# Substitutions in a minibinder against a Prevotellaceae Knr4/Smi1-like protein

Target, a Knr4/Smi1-like domain-containing protein from Prevotellaceae: MDIQQLFDRYLALSEARRKGYTESLGLPDPEATQKMEFAAGTPLPALLVCIYNKVSGTPRQCKREDFIDFIPGFRLPHLREWSAAYEALKLVHGAEWLPLLHDGERGYYAINRTTDEVAITFLDEFAFIDTVSLNSVNFMQTLVANYERKVYSVDRYGLLDFDERREGEVAREINPDVDYWMEE

Starting minibinder, 72 residues: MTLIEVLRPFFIRLAAASSREEQEAAVEALARNLSESQGIDESKALNAWRNGGVDGVMNLIKKLLREERRKR

Predicted structure:
Amino acid sequence: MDIQQLFDRYLALSEARRKGYTESLGLPDPEATQKMEFAAGTPLPALLVCIYNKVSGTPRQCKREDFIDFIPGFRLPHLREWSAAYEALKLVHGAEWLPLLHDGERGYYAINRTTDEVAITFLDEFAFIDTVSLNSVNFMQTLVANYERKVYSVDRYGLLDFDERREGEVAREINPDVDYWMEE
Amino acid sequence: MTLIEVLRPFFIRLAAASSREEQEAAVEALARNLSESQGIDESKALNAWRNGGVDGVMNLIKKLLREERRKR
């Protein structure tokens, strides 16, 4: 599957478990790519284009707690908040890392504009950036597999939850060359 | 004591270390402090040091921070 098909499938899997989630992400802004490229000074990786051509993201003031998470603990940042997220990442890790997901605090998934690597970071006192997938296709394949293999689930309150051990197993299978997932 | 408060003196001590012996002493203090304040078995940091040196300990620290920071 290409990156567009993977994103579409992930949304479909999410919608099947949380009816109304896709609508909560809002309509696409036809100027989204232009706005983001202006803020970042670079053409966008294909995954970011796929996302924001379809939706606008989850605003900070999301009214439905059960619609906040794109993956457990992290939302797709709303387009109007994307530039601020980029400035925060840039200050700590430099211009190559574009925001992909945000936990509403200091946690980010980021995508490298040059290599297409996906990484996780927390912008606290001891900020490290750790590659979790060598490219965005592997990243989205991992997310789809997490739903298909029931690593991700929706609890009785409608909140997205996950099995941390099984997440590591699925991620190692799909991302075998990534140190972040290796057993210790 | 929070995980950050435990890590801060470790990094200060590690930065000042000028020998492998001083690095090991810093890691041993970290292991005790993680156990006493965070309930983390001393063997976690000691094994990370024995298996991977400073890089091994840094990988453990990244995992501990990830677990604490990635909360609902």
């Amino acid at each position: 599957m290409d990156i567009q098909q993977l994103f579409d499938r992930y949304l479909a899997l999410s919608e099947a478990r949380r009816k109304g989630y896709t609508e909560s992400l809002g309509l696409p802004d036809p100027e989204a790519t232009q706005k983001m490229e202006f803020a970042a000074g670079t053409p966008l990786p294909a995954l970011l284009v796929c996302i924001y051509n379809k939706v606008s993201g989850t605003p900070r003031q999301c009214k439905r707690e059960d619609f906040i998470d794109f993956i457990p603990g992290f939302r797709l940042p709303h387009l109007r908040e994307w530039s601020a997220a980029y400035e925060a990442l840039k200050l700590v890790h430099g211009a190559e890392w574009l925001p992909l997901l945000h936990d509403g605090e200091r946690g980010y998934y980021a995508i490298n504009r040059t290599t297409d690597e996906v990484a996780i970071t927390f912008l606290d006192e001891f900020a490290f950036i750790d590659t979790v997938s060598l490219n965005s296709v592997n990243f989205m394949q991992t997310l789809v597999a997490n739903y298909e293999r029931k690593v991700y689930s929706v609890d009785r309150y409608g909140l997205l939850d996950f099995d941390e051990r099984r997440e590591g197993e699925v991620a190692r299978e799909i991302n075998p060359d990534v140190d972040y997932w290796m057993e210790e | 004591m929070t995980l950050i408060e435990v890590l801060r003196p470790f990094f200060i001590r590690l930065a000042a270390a000028s020998s492998r012996e001083e690095q090991e002493a810093a890691v041993e203090a970290l292991a005790r402090n993680l156990s006493e304040s965070q309930g983390i078995d001393e063997s976690k940091a000691l094994n990370a040091w024995r298996n991977g040196g400073v890089d091994g300990v840094m990988n453990l620290i990244k995992k501990l921070l990830r677990e604490e920071r990635r909360k609902r």

The site combined aromatic and acidic side chains. From binder helix 1, Ile4, Leu7 and Phe11 gathered around target Phe126, while Arg8 paired with target Glu125. From helix 4, Lys62 and Leu65 lay against target Phe128, Arg66 against Tyr180, and Arg69 against Phe122. Binder Lys62, Lys63, Arg69, Arg70 and Arg72 formed salt bridges with target Asp130, Glu184, Asp124, Glu167 and Asp69, respectively.

All structures and effects on binding were computed by a predictive model, not measured. Each variant was made from and compared with the template, meaning the best design up to that point.

## 1. L65K

Under L65K, predicted binding to the target was worse. Leu65 in binder helix 4 had rested against target Phe128, and the lysine variant could not be placed with confidence. A charged side chain was probably a poor replacement for a nonpolar one beside that ring.

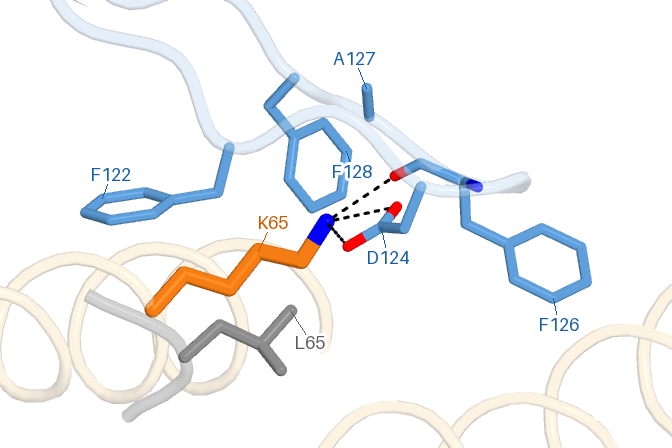
L65K near target Phe122, Phe126 and Phe128, with the old side chain in gray, the new one in orange and target residues in blue. Each close-up shows one of several predicted models, with close polar atoms joined by dashes; the text goes by what most predictions agree on, which may be fewer bonds.

## 2. K63R

Versus the template, K63R was predicted to bind about equally well, and it was not kept. Lys63 in binder helix 4 had lain against target Glu184 and formed a salt bridge with it. Arginine retained the contact without the bridge, suggesting that this charge pair contributed little.

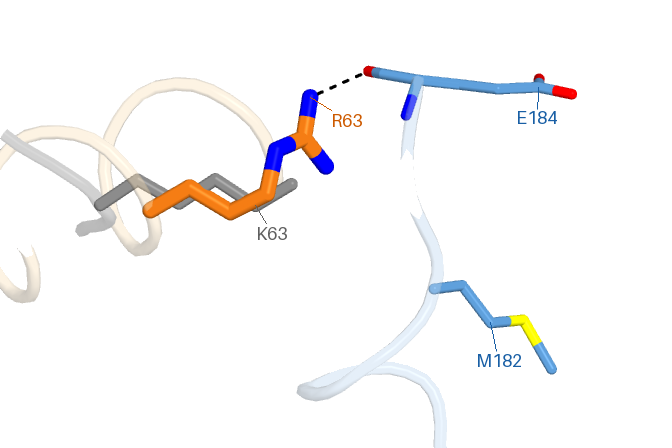
K63R beside target Met182 and Glu184.

## 3. K62N

The K62N variant was modelled as binding more weakly than the template. Lys62 in binder helix 4 had touched target Phe128 while pairing with Asp130, and no reliable pose emerged with asparagine. Lysine offers a hydrocarbon stem to a ring and a positive tip to an acid, a double role that the short, neutral amide probably could not fill.

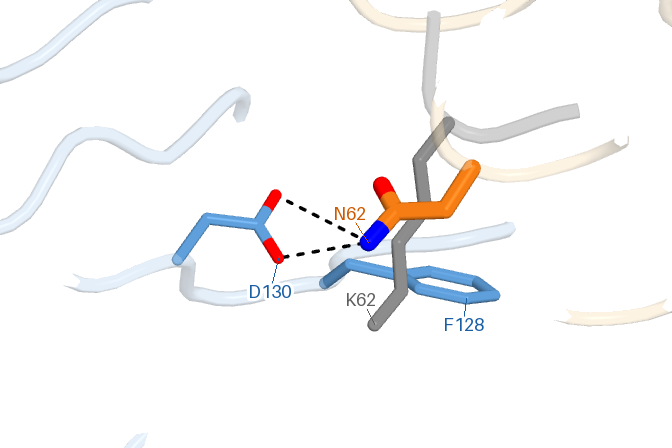
K62N beside target Phe128 and Asp130.

## 4. R8S+K63S

With R8S+K63S, computed binding was worse. Arg8 in binder helix 1 had formed a salt bridge with target Glu125, and Lys63 in helix 4 another with target Glu184. With both changed to serine, the binder's placement was uncertain. Removing positive charge opposite an acidic surface was a plausible cause, but the effects of the two substitutions could not be separated.

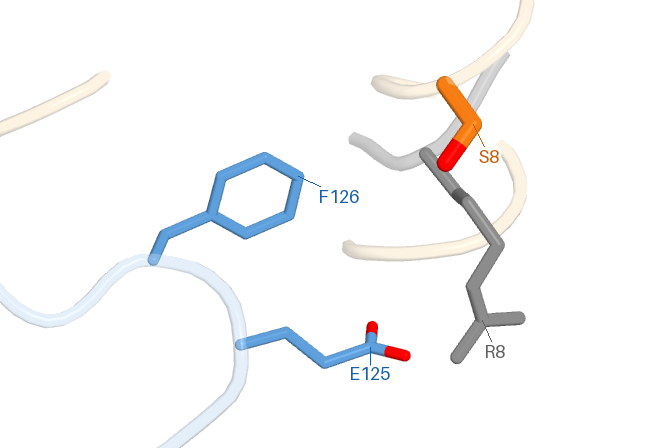
R8S beside target Glu125 and Phe126.

## 5. R72N

Compared with the template, R72N was expected to bind about as well. The binder's terminal Arg72 had paired with target Asp69 and hydrogen-bonded to the backbone of target Leu160. Those contacts appeared dispensable, although the variant's pose was too uncertain to explain why. The starting design remained the template.

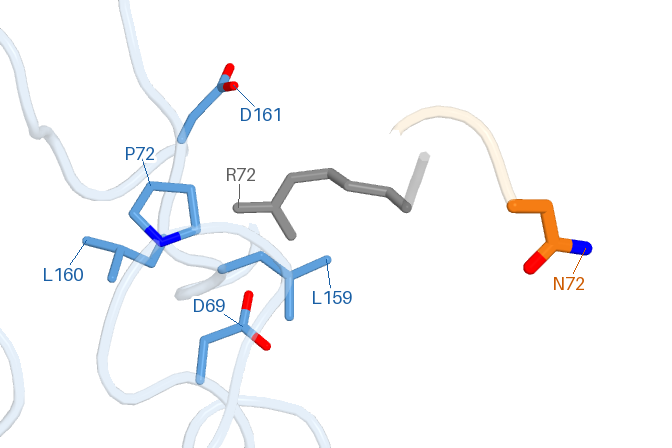
R72N, overlaid on the earlier design's pose, near target Asp69, Pro72 and Leu160.

## 6. E67H

On evaluation, E67H was predicted to bind more strongly than the template. Glu67 in binder helix 4 had made no lasting contact, whereas histidine hydrogen-bonded to target Glu164. Binder Arg69 also gained a hydrogen bond to the backbone of target Phe126. The substitution probably helped by replacing a negative charge near an acid with a hydrogen-bond donor. This variant became the template.

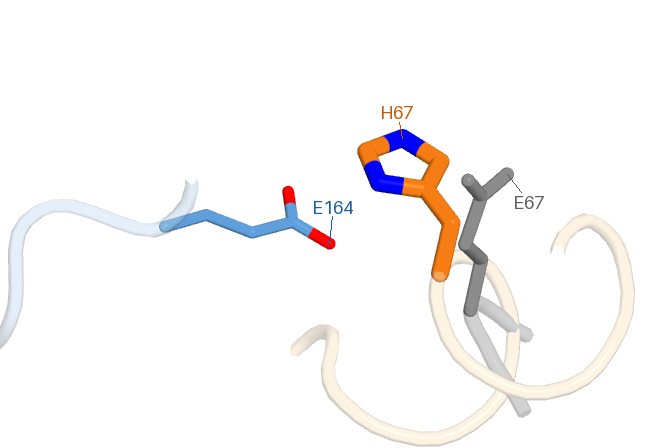
E67H beside target Glu164.

## 7. L65A

Under L65A, modelled binding was far worse. Alanine removed most of the helix 4 side chain that had met target Phe128, and the variant had no dependable pose. Together with L65K, this suggested that binder position 65 needed both nonpolar character and enough bulk to reach the ring.

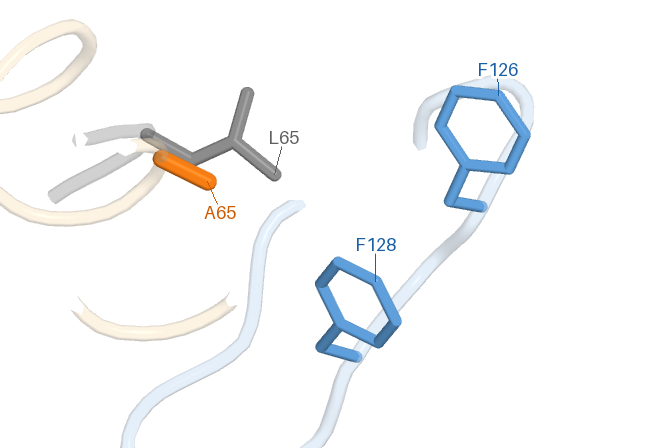
L65A beside target Phe126 and Phe128.

## 8. I4T+K71M

Versus the template, I4T+K71M was predicted to bind better. In binder helix 1, Thr4 kept the contact that isoleucine had made with target Phe126 and also touched Glu125, a mixed environment that may suit a small, partly polar residue. In helix 4, Lys71 had lacked a stable partner, while the nonpolar Met71 settled against target Phe162. Neither substitution was tested alone, so the gain belonged to the pair, and both were carried forward.

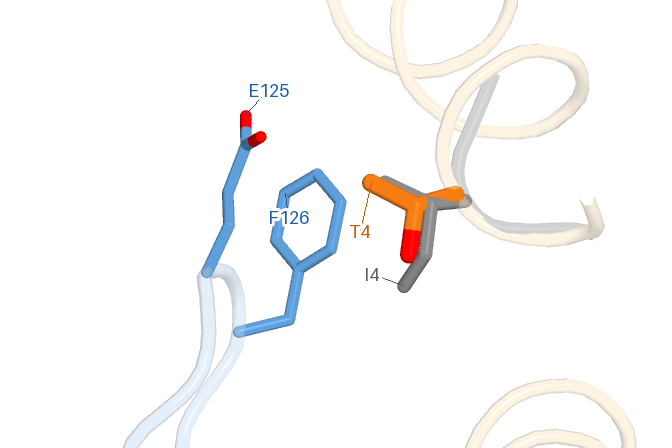
I4T beside target Glu125 and Phe126.

## 9. R66V

The R66V variant was computed to bind far more strongly than the template. Arg66 in binder helix 4 had contacted target Tyr180 and formed a salt bridge with Asp130. Valine gave up the bridge and nestled among target Ile120, Phe122 and Tyr180. This hydrophobic patch probably suited a compact, branched side chain better than a long, charged one.

Other contacts shifted too. Binder Arg8 reached target Phe126, and binder Asn51 hydrogen-bonded to the backbone of target Glu184. Binder Lys63 left Glu184 and gained a bond to the backbone of target Tyr180. R66V joined the template.

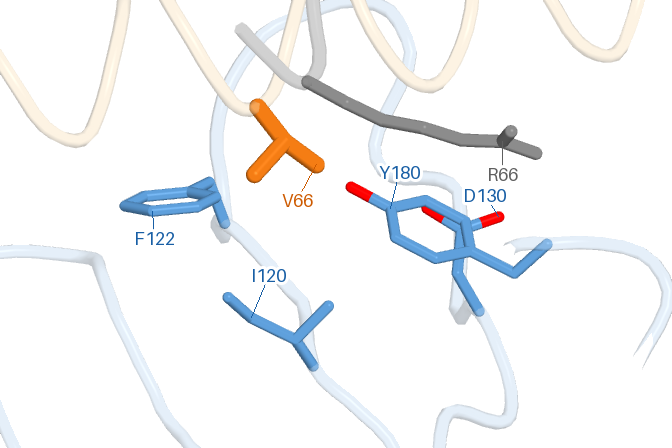
R66V among target Ile120, Phe122, Asp130 and Tyr180.

## 10. K63I

With K63I, predicted binding was far worse. By this stage, Lys63 in binder helix 4 was hydrogen-bonded to the backbone of target Tyr180 and Met182. Isoleucine still touched Tyr180, but its side chain had no donor for those bonds, which probably explained much of the loss. Binder Arg70 also lost its backbone bond to target Pro72 and its contact with Phe74.

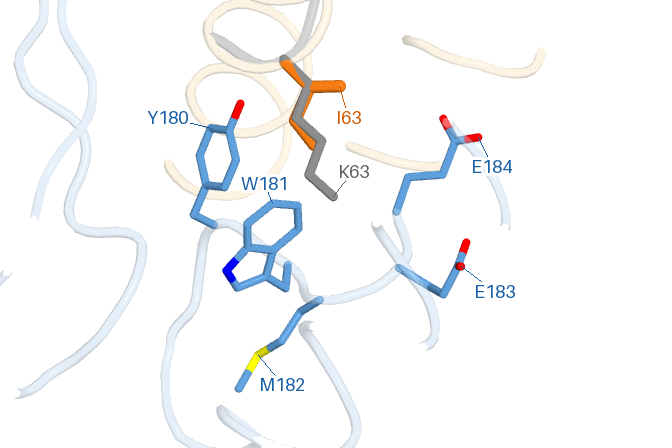
K63I near target Tyr180, Trp181, Met182 and Glu184.

## 11. K62Y

Relative to the template, K62Y was modelled as binding far worse. Tyrosine touched target Phe128 and Asp130 from helix 4, as lysine had, so the local contacts did not explain the drop. Elsewhere, binder Asn51 lost its bond to target Glu184, and binder Arg70 came away from target Phe74. Since asparagine had also fared poorly, position 62 may have needed a flexible, positive side chain.

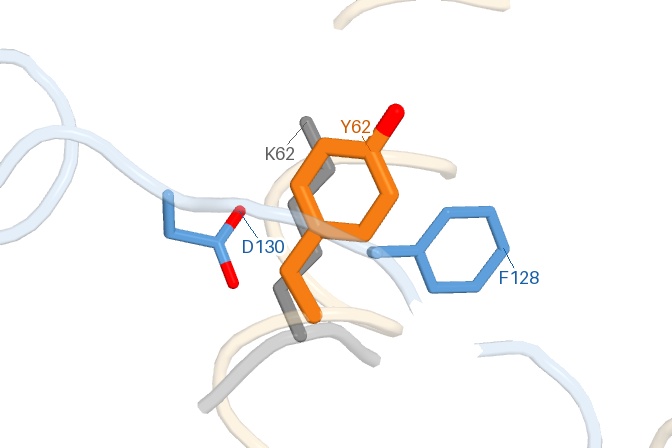
K62Y beside target Phe128 and Asp130.

## 12. M71R

When evaluated, M71R was predicted to bind about as strongly as the template. Met71, at the end of binder helix 4, had rested on target Phe162, whereas arginine found no consistent partner. The methionine contact therefore seemed inessential, at least with a positive residue in its place. The template kept Met71.

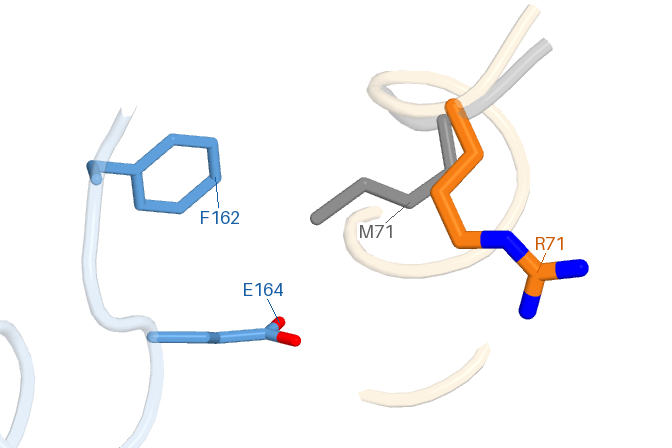
M71R near target Phe162 and Glu164.

## 13. L7W

Under L7W, computed binding was far worse. Like leucine, tryptophan reached target Phe126 from binder helix 1. However, binder Arg8 no longer lay against target Glu125, and binder Asn51 lost its backbone bond to target Glu184. The large indole may have crowded the space around Phe126 and shifted how the binder sat.

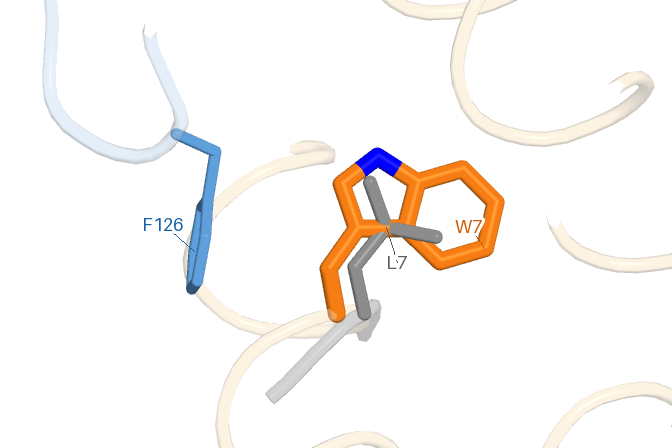
L7W beside target Phe126.

## 14. M58L

Versus the template, M58L was expected to bind about equally well, and it was not adopted. Met58 in binder helix 4 had touched target Phe128. Leucine did not maintain that contact, but binder Lys62 gained a salt bridge with target Asp130. The changes may have offset each other, or both may have been minor.

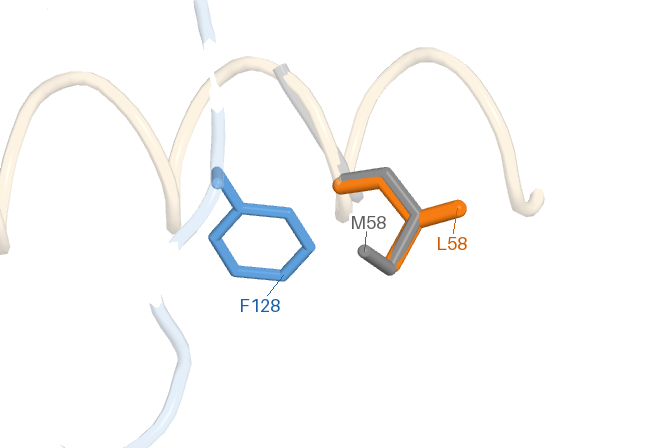
M58L near target Phe128.

## 15. N51S

The N51S variant was modelled as binding about as strongly as the template. Asn51 in binder helix 3 had hydrogen-bonded to the backbone of target Glu184, which the shorter serine only grazed. That bond appeared to matter little, so its loss was unlikely to be the main problem with K62Y or L7W. Asn51 stayed.

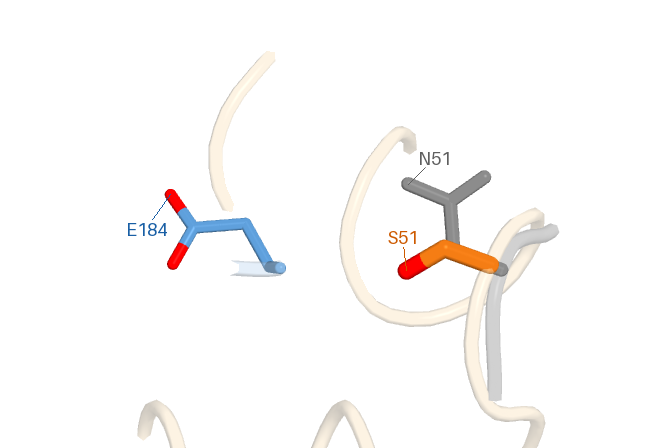
N51S near target Glu184.

## 16. M71D

With M71D, predicted binding was worse. Aspartate at the end of binder helix 4 lost the contact with target Phe162 and formed no lasting replacement. Arginine had lost the same contact without penalty, so charge was the likelier cause, with nearby target Glu164 repelling the new carboxylate.

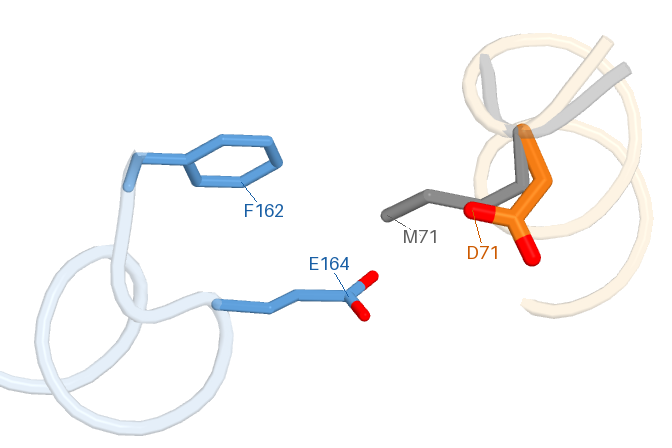
M71D near target Phe162 and Glu164.

## 17. R69K

Compared with the template, R69K was predicted to bind worse. Lysine preserved the contact with target Phe122 and the salt bridge with Asp124, but not the hydrogen bonds that this helix 4 arginine had made to the backbone of target Glu125 and Phe126. Binder Arg8 also lost its packing against those residues, as did binder Arg70 against target Phe122. Charge alone seemed insufficient, probably because arginine's broad guanidinium group could engage an acid and the backbone at once.

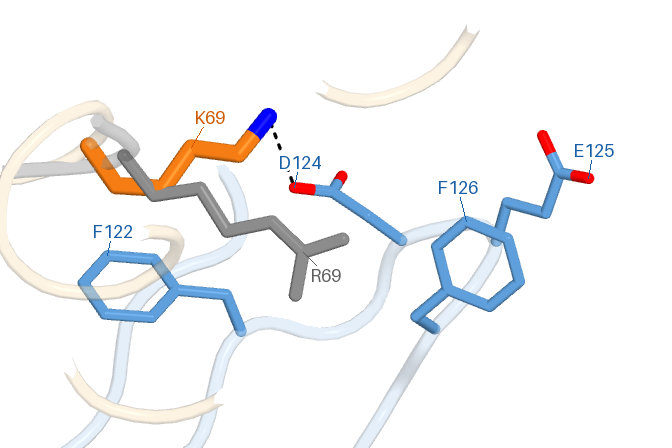
R69K among target Phe122, Asp124, Glu125 and Phe126.

## The final design

The best design carried I4T+R66V+H67 in place of Glu67, together with K71M, and was predicted to bind far better than the starting minibinder. Its interface was modelled with confidence.

Final sequence: MTLTEVLRPFFIRLAAASSREEQEAAVEALARNLSESQGIDESKALNAWRNGGVDGVMNLIKKLLVHERRMR

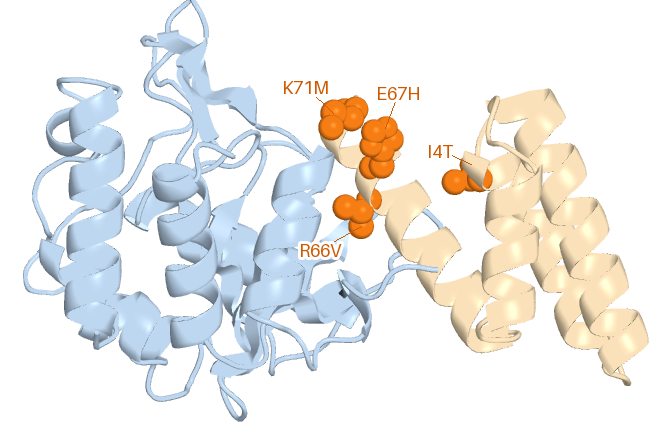
The final complex, with the target in pale blue, the binder in pale orange and the side chains that differ from the start as orange spheres.

## What this target wants from a binder

The predictions favored an interface carried mainly by binder helix 4, with aliphatic side chains sized to fit the target's aromatic patches. Leu65 suited target Phe128, and the compact Val66 suited target Ile120, Phe122 and Tyr180. On helix 1, Leu7 was much preferred to tryptophan against target Phe126.

Around these patches, the predictions favored positive charge and hydrogen-bond donors: binder Lys62 beside target Phe128 and Asp130, Lys63 at the backbone of Tyr180 and Met182, His67 opposite Glu164, and Arg69 at Asp124 and the adjoining loop backbone. Binder Arg8, Phe11 and Arg70 also lined the interface, but no variant isolated their roles. Positions 51, 58, 71 and 72 each tolerated a replacement.

The predictions disfavored shrinking or charging binder position 65, placing large aromatics at 7 or 62, removing the positive side chains at 62 or 63, exchanging arginine for lysine at 69, and presenting acids at 67 or 71 to an already acidic surface.